Review of an antibody Fv designed against a Eubacteriales acylphosphatase

The starting design was an antibody Fv that sat mainly on two loops of its target, an acylphosphatase from Eubacteriales, using all three heavy CDRs together with CDR-L1 and CDR-L3. Every structure here, and every gain, loss or lack of change in stability, was estimated by computation rather than measured.

Target sequence: MSEIIRVHLNFKGYVQGVGFRYTAYHTAIMYGLTGWVKNEWNGSVTVEAQGNPAAIDMFIQKVKDGRFIEVLDMTKATIPLEDESSFQIRY

Starting design: VH: EVQLVESGGGLVQPGGSLRLSCAASGFTYDDDSMHWVRQAPGKGLEWVARITLKGGYTRYADSVKGRFTISADTSKNTAYLQMNSLRAEDTAVYYCSRIDSSSPSGMEVWGQGTLVTVSS VL: DIQMTQSPSSLSASVGDRVTITCRASQDVDIYLAWYQQKPGKAPKLLIYSADTLQSGVPSRFSGSRSGTDFTLTISSLQPEDFATYYCQQEKSSRVTFGQGTKVEIK

Co-folded model of the target and the binder:
Amino acid sequence: MSEIIRVHLNFKGYVQGVGFRYTAYHTAIMYGLTGWVKNEWNGSVTVEAQGNPAAIDMFIQKVKDGRFIEVLDMTKATIPLEDESSFQIRY
Amino acid sequence: EVQLVESGGGLVQPGGSLRLSCAASGFTYDDDSMHWVRQAPGKGLEWVARITLKGGYTRYADSVKGRFTISADTSKNTAYLQMNSLRAEDTAVYYCSRIDSSSPSGMEVWGQGTLVTVSS
Amino acid sequence: DIQMTQSPSSLSASVGDRVTITCRASQDVDIYLAWYQQKPGKAPKLLIYSADTLQSGVPSRFSGSRSGTDFTLTISSLQPEDFATYYCQQEKSSRVTFGQGTKVEIK
Repeated sequence: MSEIIRVHLNFKGYVQGVGFRYTAYHTAIMYGLTGWVKNEWNGSVTVEAQGNPAAIDMFIQKVKDGRFIEVLDMTKATIPLEDESSFQIRY
Repeated sequence: EVQLVESGGGLVQPGGSLRLSCAASGFTYDDDSMHWVRQAPGKGLEWVARITLKGGYTRYADSVKGRFTISADTSKNTAYLQMNSLRAEDTAVYYCSRIDSSSPSGMEVWGQGTLVTVSS
Repeated sequence: DIQMTQSPSSLSASVGDRVTITCRASQDVDIYLAWYQQKPGKAPKLLIYSADTLQSGVPSRFSGSRSGTDFTLTISSLQPEDFATYYCQQEKSSRVTFGQGTKVEIK
């Protein structure tokens, strides 16, 4: 229950211009996650999220269920922890 | 702060074509979608079409699908509605509005509308 | 498409009356429901978003509520300037839909 991991997520599909970054921001705060979200030039969205593994899984489901969002493909990889206190939208 | 101005309305014969413009002034955001909403004389509001400004994802009401095309030029902060094969029932005031896809804020900003009349 | 059914289609009320307009969605729209006021010859004006959140600059006599797929717009004490047509609108779907409107006449 106190386990903390960090993941790199990449979401492909109808994910830009549909409120993905703001959905991710608010969802991460709801579940106590730190990290960031960014639109990529290739039309995908990248998230790095850090926190409890169950909270990360709930975050993924919540953003996939977001209004107007259609995730067609997603990748997930565990990455090294960072010393962070917030979740940020990167531009 | 954001203002929307529609233009391009007018009188056109059935079967004709018309292109509407919706120019945004002020600041617009990546996650905005632009919408066309029409209102026939004495009738209620009818949603027509939407485009996301980022990604260009479109949706259409069934009544116009295949005849109308929504597009956007983000360098000009302008959305367009190309209306082909016009019918008398397309006669309406056409409004543009926007929705912020990141927030359930409703259609906060509306233009004043442009009248399209389809008549012989 | 998500159908939005408003009732009543029209009503007459006196200044000071409490007015209630209802809107039923054909399927769940969560909180993604807005209310608009439209006066003749004018564009619609947003009153309420997120089912119950009052837009900035809108008088506090307007309020919204939700019970499942049933939504209510209430004007607690009708004023002369509230003579207008009111529309509900869902924005849950990328295919937005409006209710058919409720005309409020002041008598």

Numbering is sequential along each chain and follows no antibody scheme. Antibody residues are marked heavy or light, and unmarked residues belong to the target.

The heavy chain covered the loop from G13 to G19. Heavy D31 lay against G17, G19 and the nearby helix residue Y22, and hydrogen-bonded to the backbone of V18 and G19. Heavy K54 rested on Q16 and G17, heavy Y57 on Y14 and V18, and heavy S102 on Y22. Heavy S101 touched both V18 and, in the second loop, F68.

On that second loop, R67 made backbone hydrogen bonds with heavy D100 and heavy S103, leaned on light Y32 and formed a salt bridge with light E91. Light S94 met F68, and heavy R59 paired with E70. This design was the first reference, meaning the best design so far, from which each new one was made and against which it was judged.

Design 1. Heavy T52N, in CDR-H2, was predicted to leave the stability of the complex about the same. The threonine had only grazed G17 and V18, whereas the asparagine amide hydrogen-bonded to the G17 backbone. Heavy Y57 gained a bond to the Q16 backbone, but light S94 came away from F68. The added bonds brought no net benefit, and the replacement was dropped.

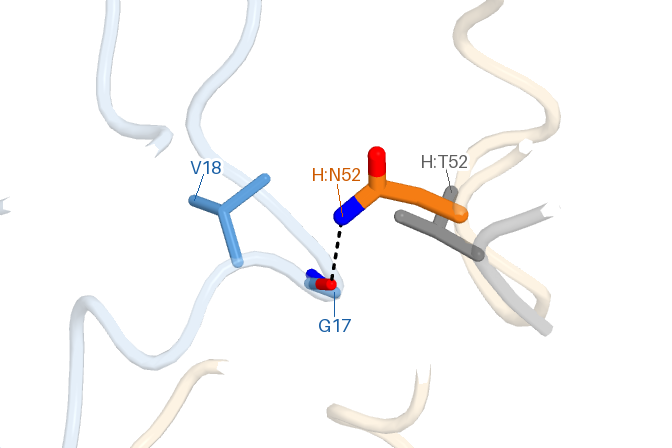
Heavy T52N beside G17 and V18, with the old side chain in gray, the new one in orange and target residues in blue. Throughout, dashed lines are the polar contacts of just the one model drawn; the description keeps to bonds found in a majority of the models.

Design 2. Heavy D31L in CDR-H1 and heavy S102R in CDR-H3 were together predicted to destabilize the complex. No reliable pose emerged, so the new contacts were unknown. Leucine cannot reproduce the aspartate's hydrogen bonds to the V18 and G19 backbone, and arginine may have been too large for the serine's place beside Y22. Either could have been responsible, and neither was kept.

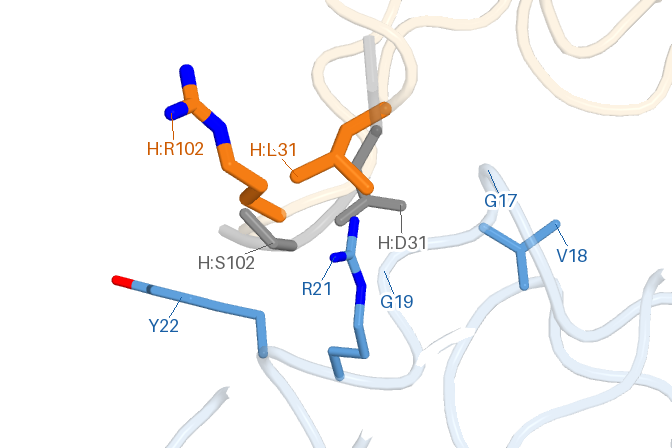
Heavy D31L and heavy S102R, with G17, V18, G19, R21 and Y22.

Design 3. Light S93N, in CDR-L3, had a neutral predicted effect. The serine had skimmed F68, and the asparagine made only glancing contact with R67 and F68. Heavy Y57 picked up a hydrogen bond to the G13 backbone while heavy D100 lost its bond to R67, possibly an even trade. The reference stood.

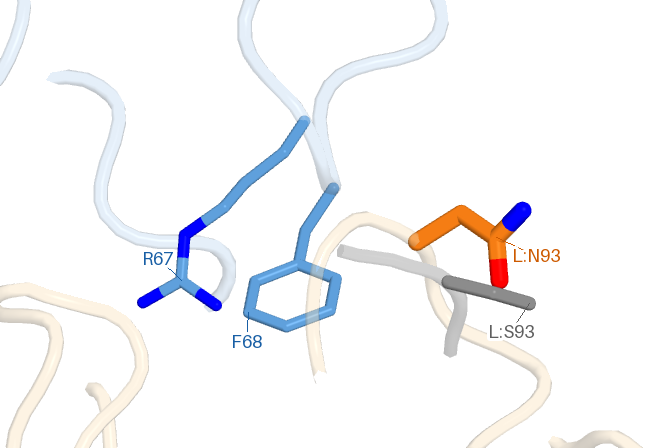
Light S93N near R67 and F68.

Design 4. The CDR-H2 replacement heavy Y57G was predicted to destabilize the complex and was discarded. The tyrosine had lain against Y14 and V18, and glycine has no side chain to cover those surfaces. Lost packing or a more flexible loop was a plausible cause, though the new pose was too uncertain to show either.

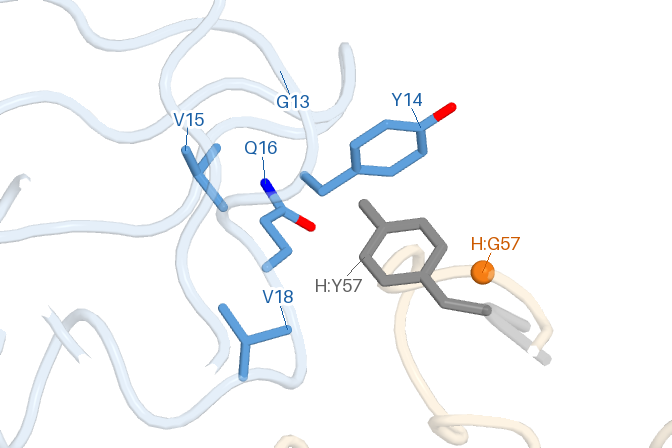
Heavy Y57G against the target loop, including Y14, Q16 and V18.

Design 5. Heavy D31F, made alone, was predicted to destabilize the complex, so the aspartate stayed. The phenylalanine could not be placed with confidence. Like leucine, it offered a bulkier, nonpolar side chain where a carboxylate had bonded to the V18 and G19 backbone, which suggested that this glycine-rich loop preferred a compact hydrogen-bond acceptor.

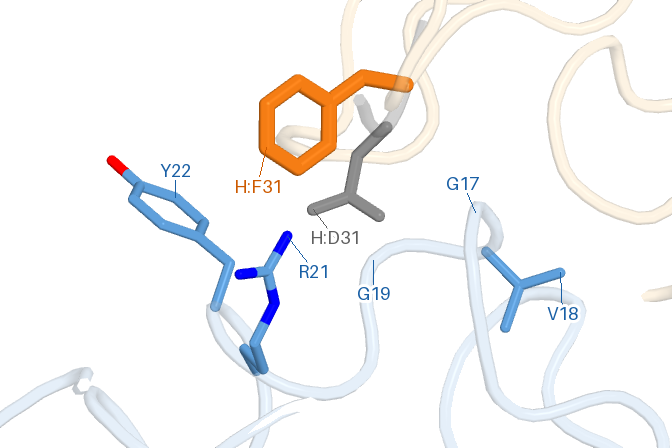
Heavy D31F with G17, V18, G19, R21 and Y22.

Design 6. With heavy S102P, the prediction was a destabilized complex, and the reference was retained. The serine had rested on Y22, and there was no dependable pose for its successor. Proline removes both a hydroxyl and a backbone NH and restricts the chain's angles, any of which might have disturbed this point in CDR-H3.

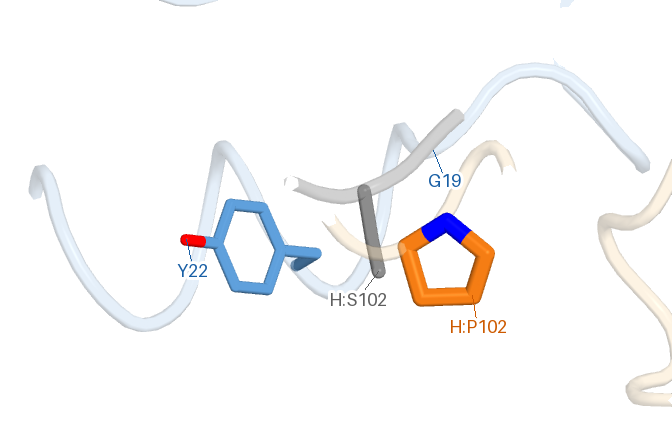
Heavy S102P next to G19 and Y22.

Design 7. Heavy D30E in CDR-H1, combined with heavy K54L in CDR-H2, was predicted to stabilize the complex. The aspartate had scarcely reached G17 and R21, while the glutamate, one methylene longer, formed a salt bridge with R21. The leucine kept the lysine's packing against Q16 and G17 without its positive charge, which may have suited a patch near an arginine. The two contributions could not be separated, and both replacements entered the new reference.

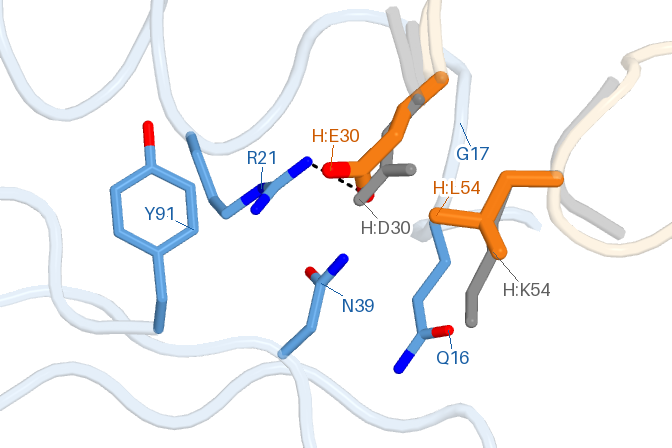
Heavy D30E and heavy K54L, with target residues including Q16, G17, R21 and N39.

Design 8. Heavy S102D was predicted to destabilize the complex and was not carried forward. The aspartate lay against Y22 just as the serine had, so the contacts did not explain the loss.

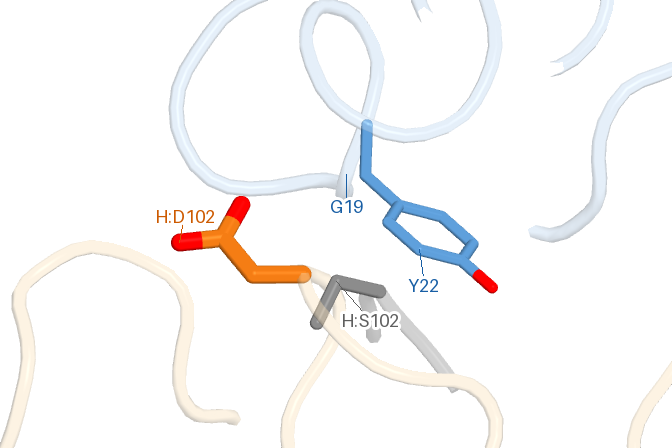
Heavy S102D beside G19 and Y22.

Design 9. Predicted stability hardly moved with heavy S105T, in CDR-H3. The serine had only brushed R67, and the threonine made no lasting contact with the target. Its extra methyl group apparently had nothing to rest on, and the serine remained.

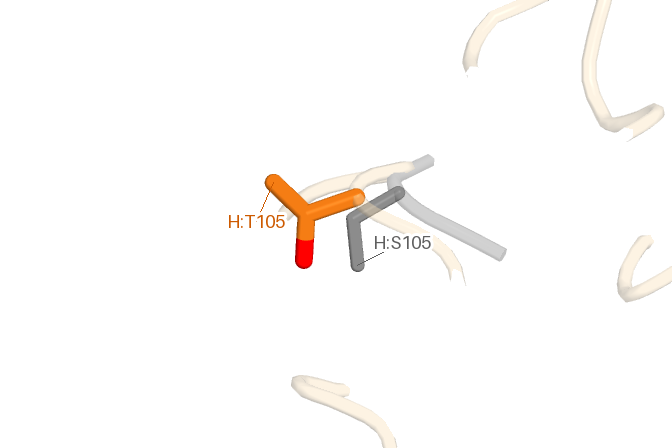
Heavy S105T, with no target residue close enough to be drawn.

Design 10. Heavy S103P, in CDR-H3, was predicted to stabilize the complex and became part of the reference. The serine's backbone hydrogen bond to R67 gave way to packing of the proline on Y22. Heavy P104 also settled on Y22, and heavy S105 took up a backbone bond to R67. Light E91 exchanged a backbone bond to R67 for contact with F68, while heavy Y57 left V18 and heavy S101 left F68. Proline rings pack well on aromatic faces, and two in succession may have held the loop in a shape suited to Y22. Placement mattered, since proline one position earlier had been unfavorable.

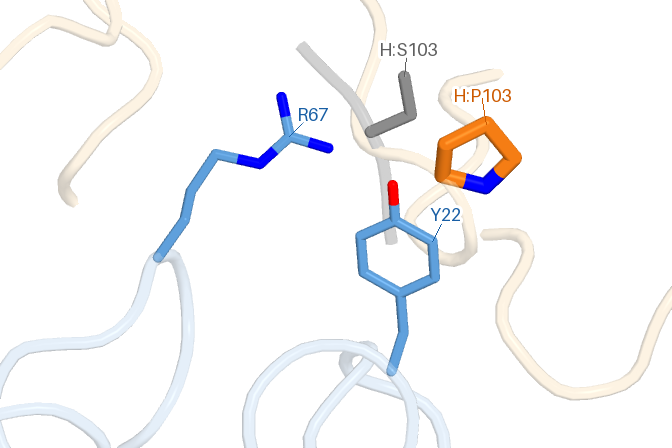
Heavy S103P with Y22 and R67.

Design 11. Light V96L, in CDR-L3, was predicted to stabilize the complex. The valine had made no consistent contact with the target, but the longer leucine reached F68. Light E91 lost both its contact with that ring and its salt bridge with R67, so nonpolar cover for F68 seemed to outweigh the two. This design became the reference.

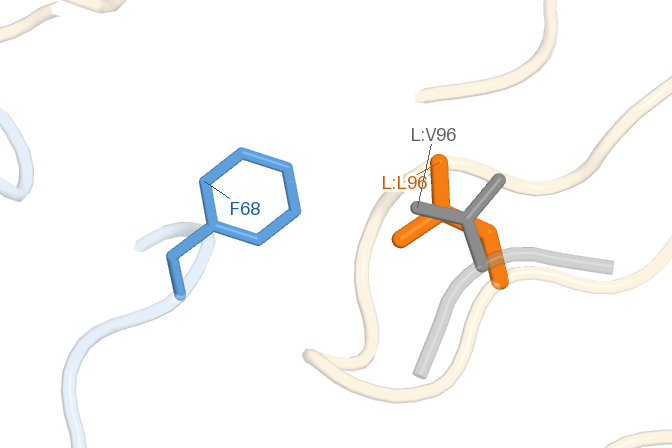
Light V96L next to F68.

Design 12. Heavy S102D, repeated on the current reference, was predicted neither to stabilize nor to destabilize the complex. Contact with Y22 persisted, heavy D31 gained a hydrogen bond to the G17 backbone, and light E91 recovered its salt bridge with R67. Those gains may have offset the cost seen in design 8, before heavy S103P and light V96L were present. The replacement was not adopted.

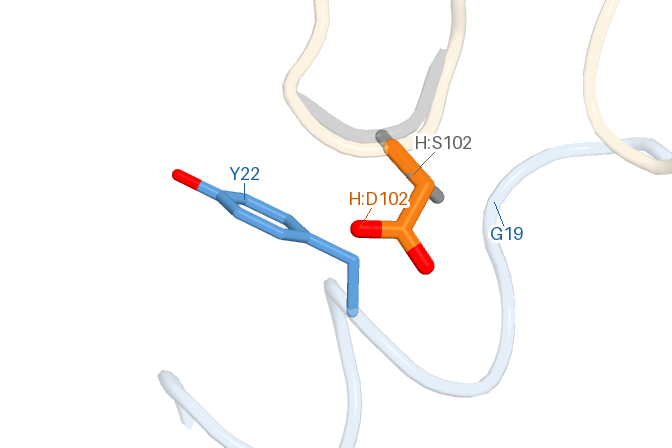
Heavy S102D in design 12, with G19 and Y22.

Design 13. Shortening a CDR-L3 side chain through light E91D left predicted stability essentially level. The glutamate had by then been only loosely in touch with R67 and F68, whereas the aspartate formed a salt bridge with R67. That pairing may have repaid little more than the cost of taking both charges out of water. The glutamate was retained.

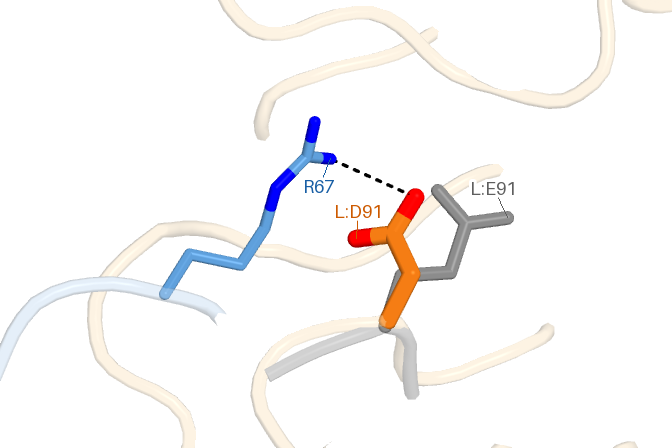
Light E91D beside R67.

Design 14. Heavy S101D, in CDR-H3, was predicted to destabilize the complex and was set aside. The aspartate kept the serine's contact with V18, reached F68 and formed a salt bridge with R67, as did light E91. Heavy D31 gained a bond to the V18 backbone but lost the salt bridge it had made with R21 in the reference. That loss, or the burial of a charge between two nonpolar side chains, may have outweighed the additions.

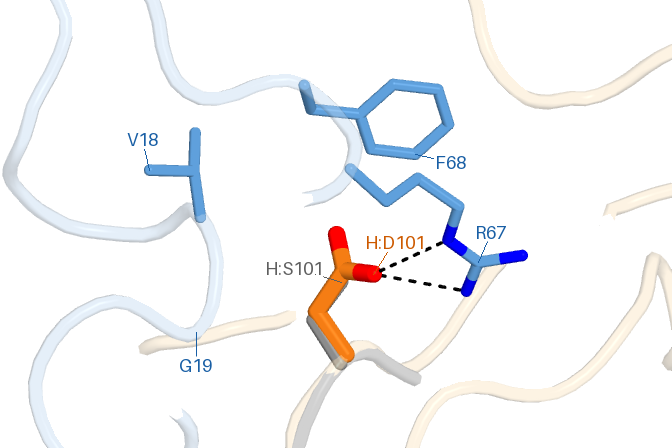
Heavy S101D among V18, G19, R67 and F68.

Design 15. Heavy S105T, made this time on the later reference, gave no appreciable change in predicted stability. The threonine preserved the backbone hydrogen bond to R67 that the serine now made, and light E91 regained its salt bridge with R67. The methyl group again appeared to add nothing, and the reference held.

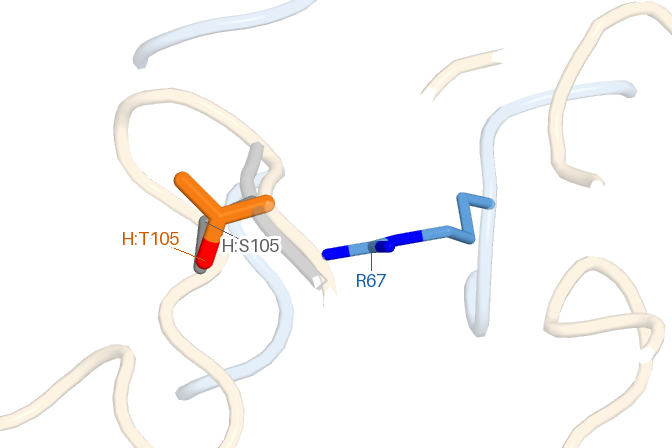
Heavy S105T near R67.

Design 16. Heavy D100N, which removed a charge from CDR-H3, was predicted to be neutral for the complex. Both residues made the same backbone hydrogen bond to R67, suggesting that the charge contributed little. The aspartate stayed.

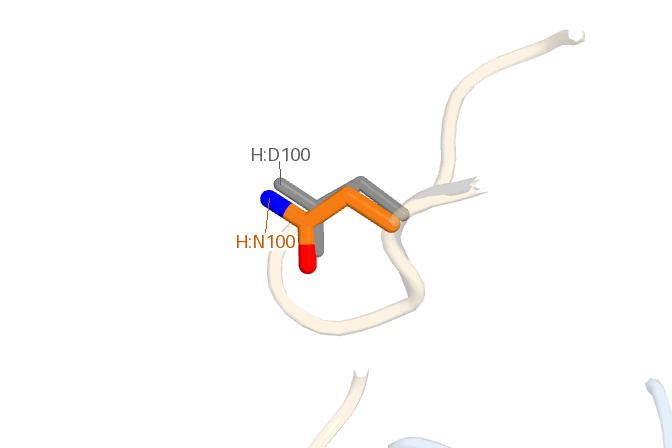
Heavy D100N, with no target residue near enough to appear.

Design 17. For light S93K, the prediction was about the same stability as the reference. Lysine, like serine, only grazed F68, although neighboring light K92 gained a salt bridge with D65. Taken with design 3, this pointed to a tolerant position at the rim of the interface. The lysine was not kept.

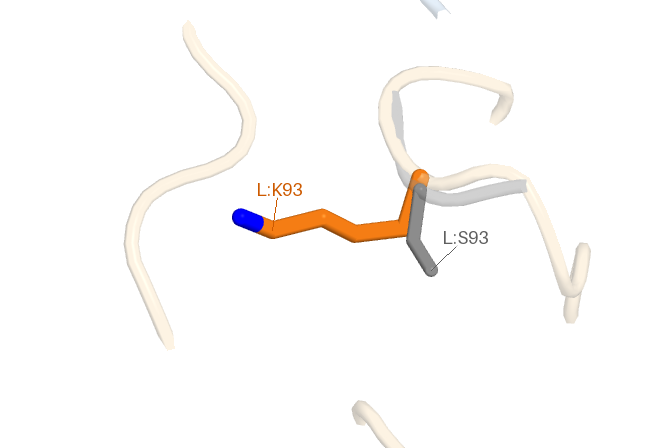
Light S93K, with no target residue within drawing distance.

Design 18. Heavy S101Y was predicted to destabilize the complex severely and was rejected. Where the serine had touched only V18, the tyrosine spread across G17, V18, G19 and F68. Light E91 regained its salt bridge with R67, but heavy D100 lost its backbone bond to that residue. The ring probably crowded the space between the two target loops and shifted CDR-H3. As in design 14, more contacts at this position came with a poorer result.

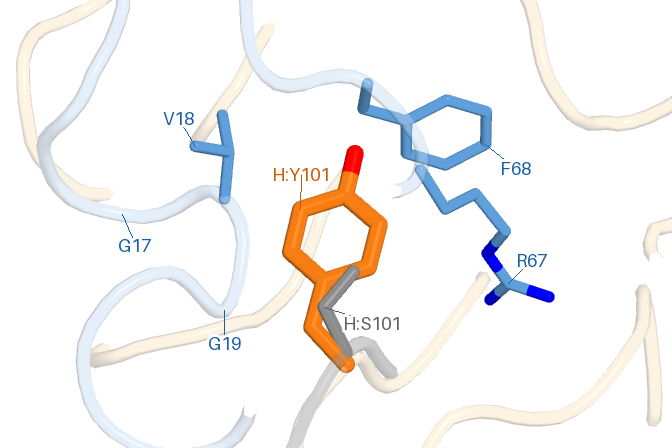
Heavy S101Y among G17, V18, G19, R67 and F68.

The best design overall was design 11, which carried heavy D30E, heavy K54L, heavy S103P and light V96L. It was predicted to form a far more stable complex than the starting design, and its interface was modelled with moderate confidence.

Final design: VH: EVQLVESGGGLVQPGGSLRLSCAASGFTYEDDSMHWVRQAPGKGLEWVARITLLGGYTRYADSVKGRFTISADTSKNTAYLQMNSLRAEDTAVYYCSRIDSSPPSGMEVWGQGTLVTVSS VL: DIQMTQSPSSLSASVGDRVTITCRASQDVDIYLAWYQQKPGKAPKLLIYSADTLQSGVPSRFSGSRSGTDFTLTISSLQPEDFATYYCQQEKSSRLTFGQGTKVEIK

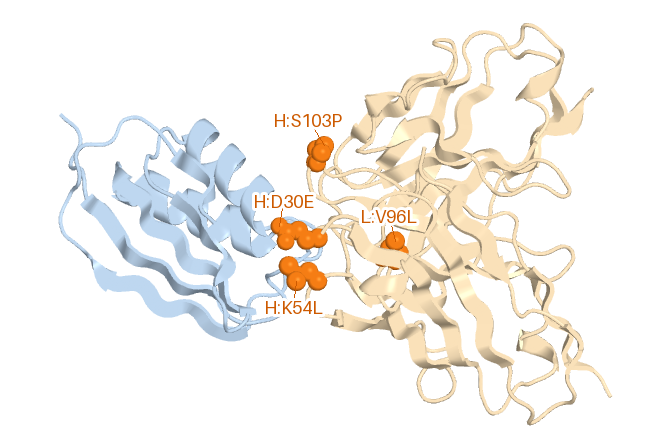
The whole final complex, with the target in pale blue, the antibody in pale orange and the side chains that differ from the start as orange spheres.

Around the glycine-rich loop, the predictions favored acidic side chains at heavy 30 and heavy 31, with glutamate reaching R21 and aspartate engaging both R21 and the G19 backbone. They also favored keeping the ring of heavy Y57 on Y14. Leucine at heavy 54 covered Q16 and G17, although it was only ever assessed together with heavy E30. The target's Y22 and F68 were best served by nonpolar partners: proline at heavy 103, alongside heavy P104, for the first, and leucine at light 96 for the second. Backbone bonds from heavy D100 and heavy S105 held R67, helped by packing from light Y32. Salt bridges from heavy R59 to E70 and from light D30 to K62 were also present but never probed.

The predictions argued against bulky nonpolar residues at heavy 31, glycine at heavy 57, and either an acid or a large ring at heavy 101, where the small serine did best. Serine was also the safest choice at heavy 102, where proline was unfavorable and aspartate at best neutral. The replacements tried at heavy 52, heavy 100, heavy 105, light 91 and light 93 made little difference, and no design that added a salt bridge to R67 was predicted to stabilize the complex.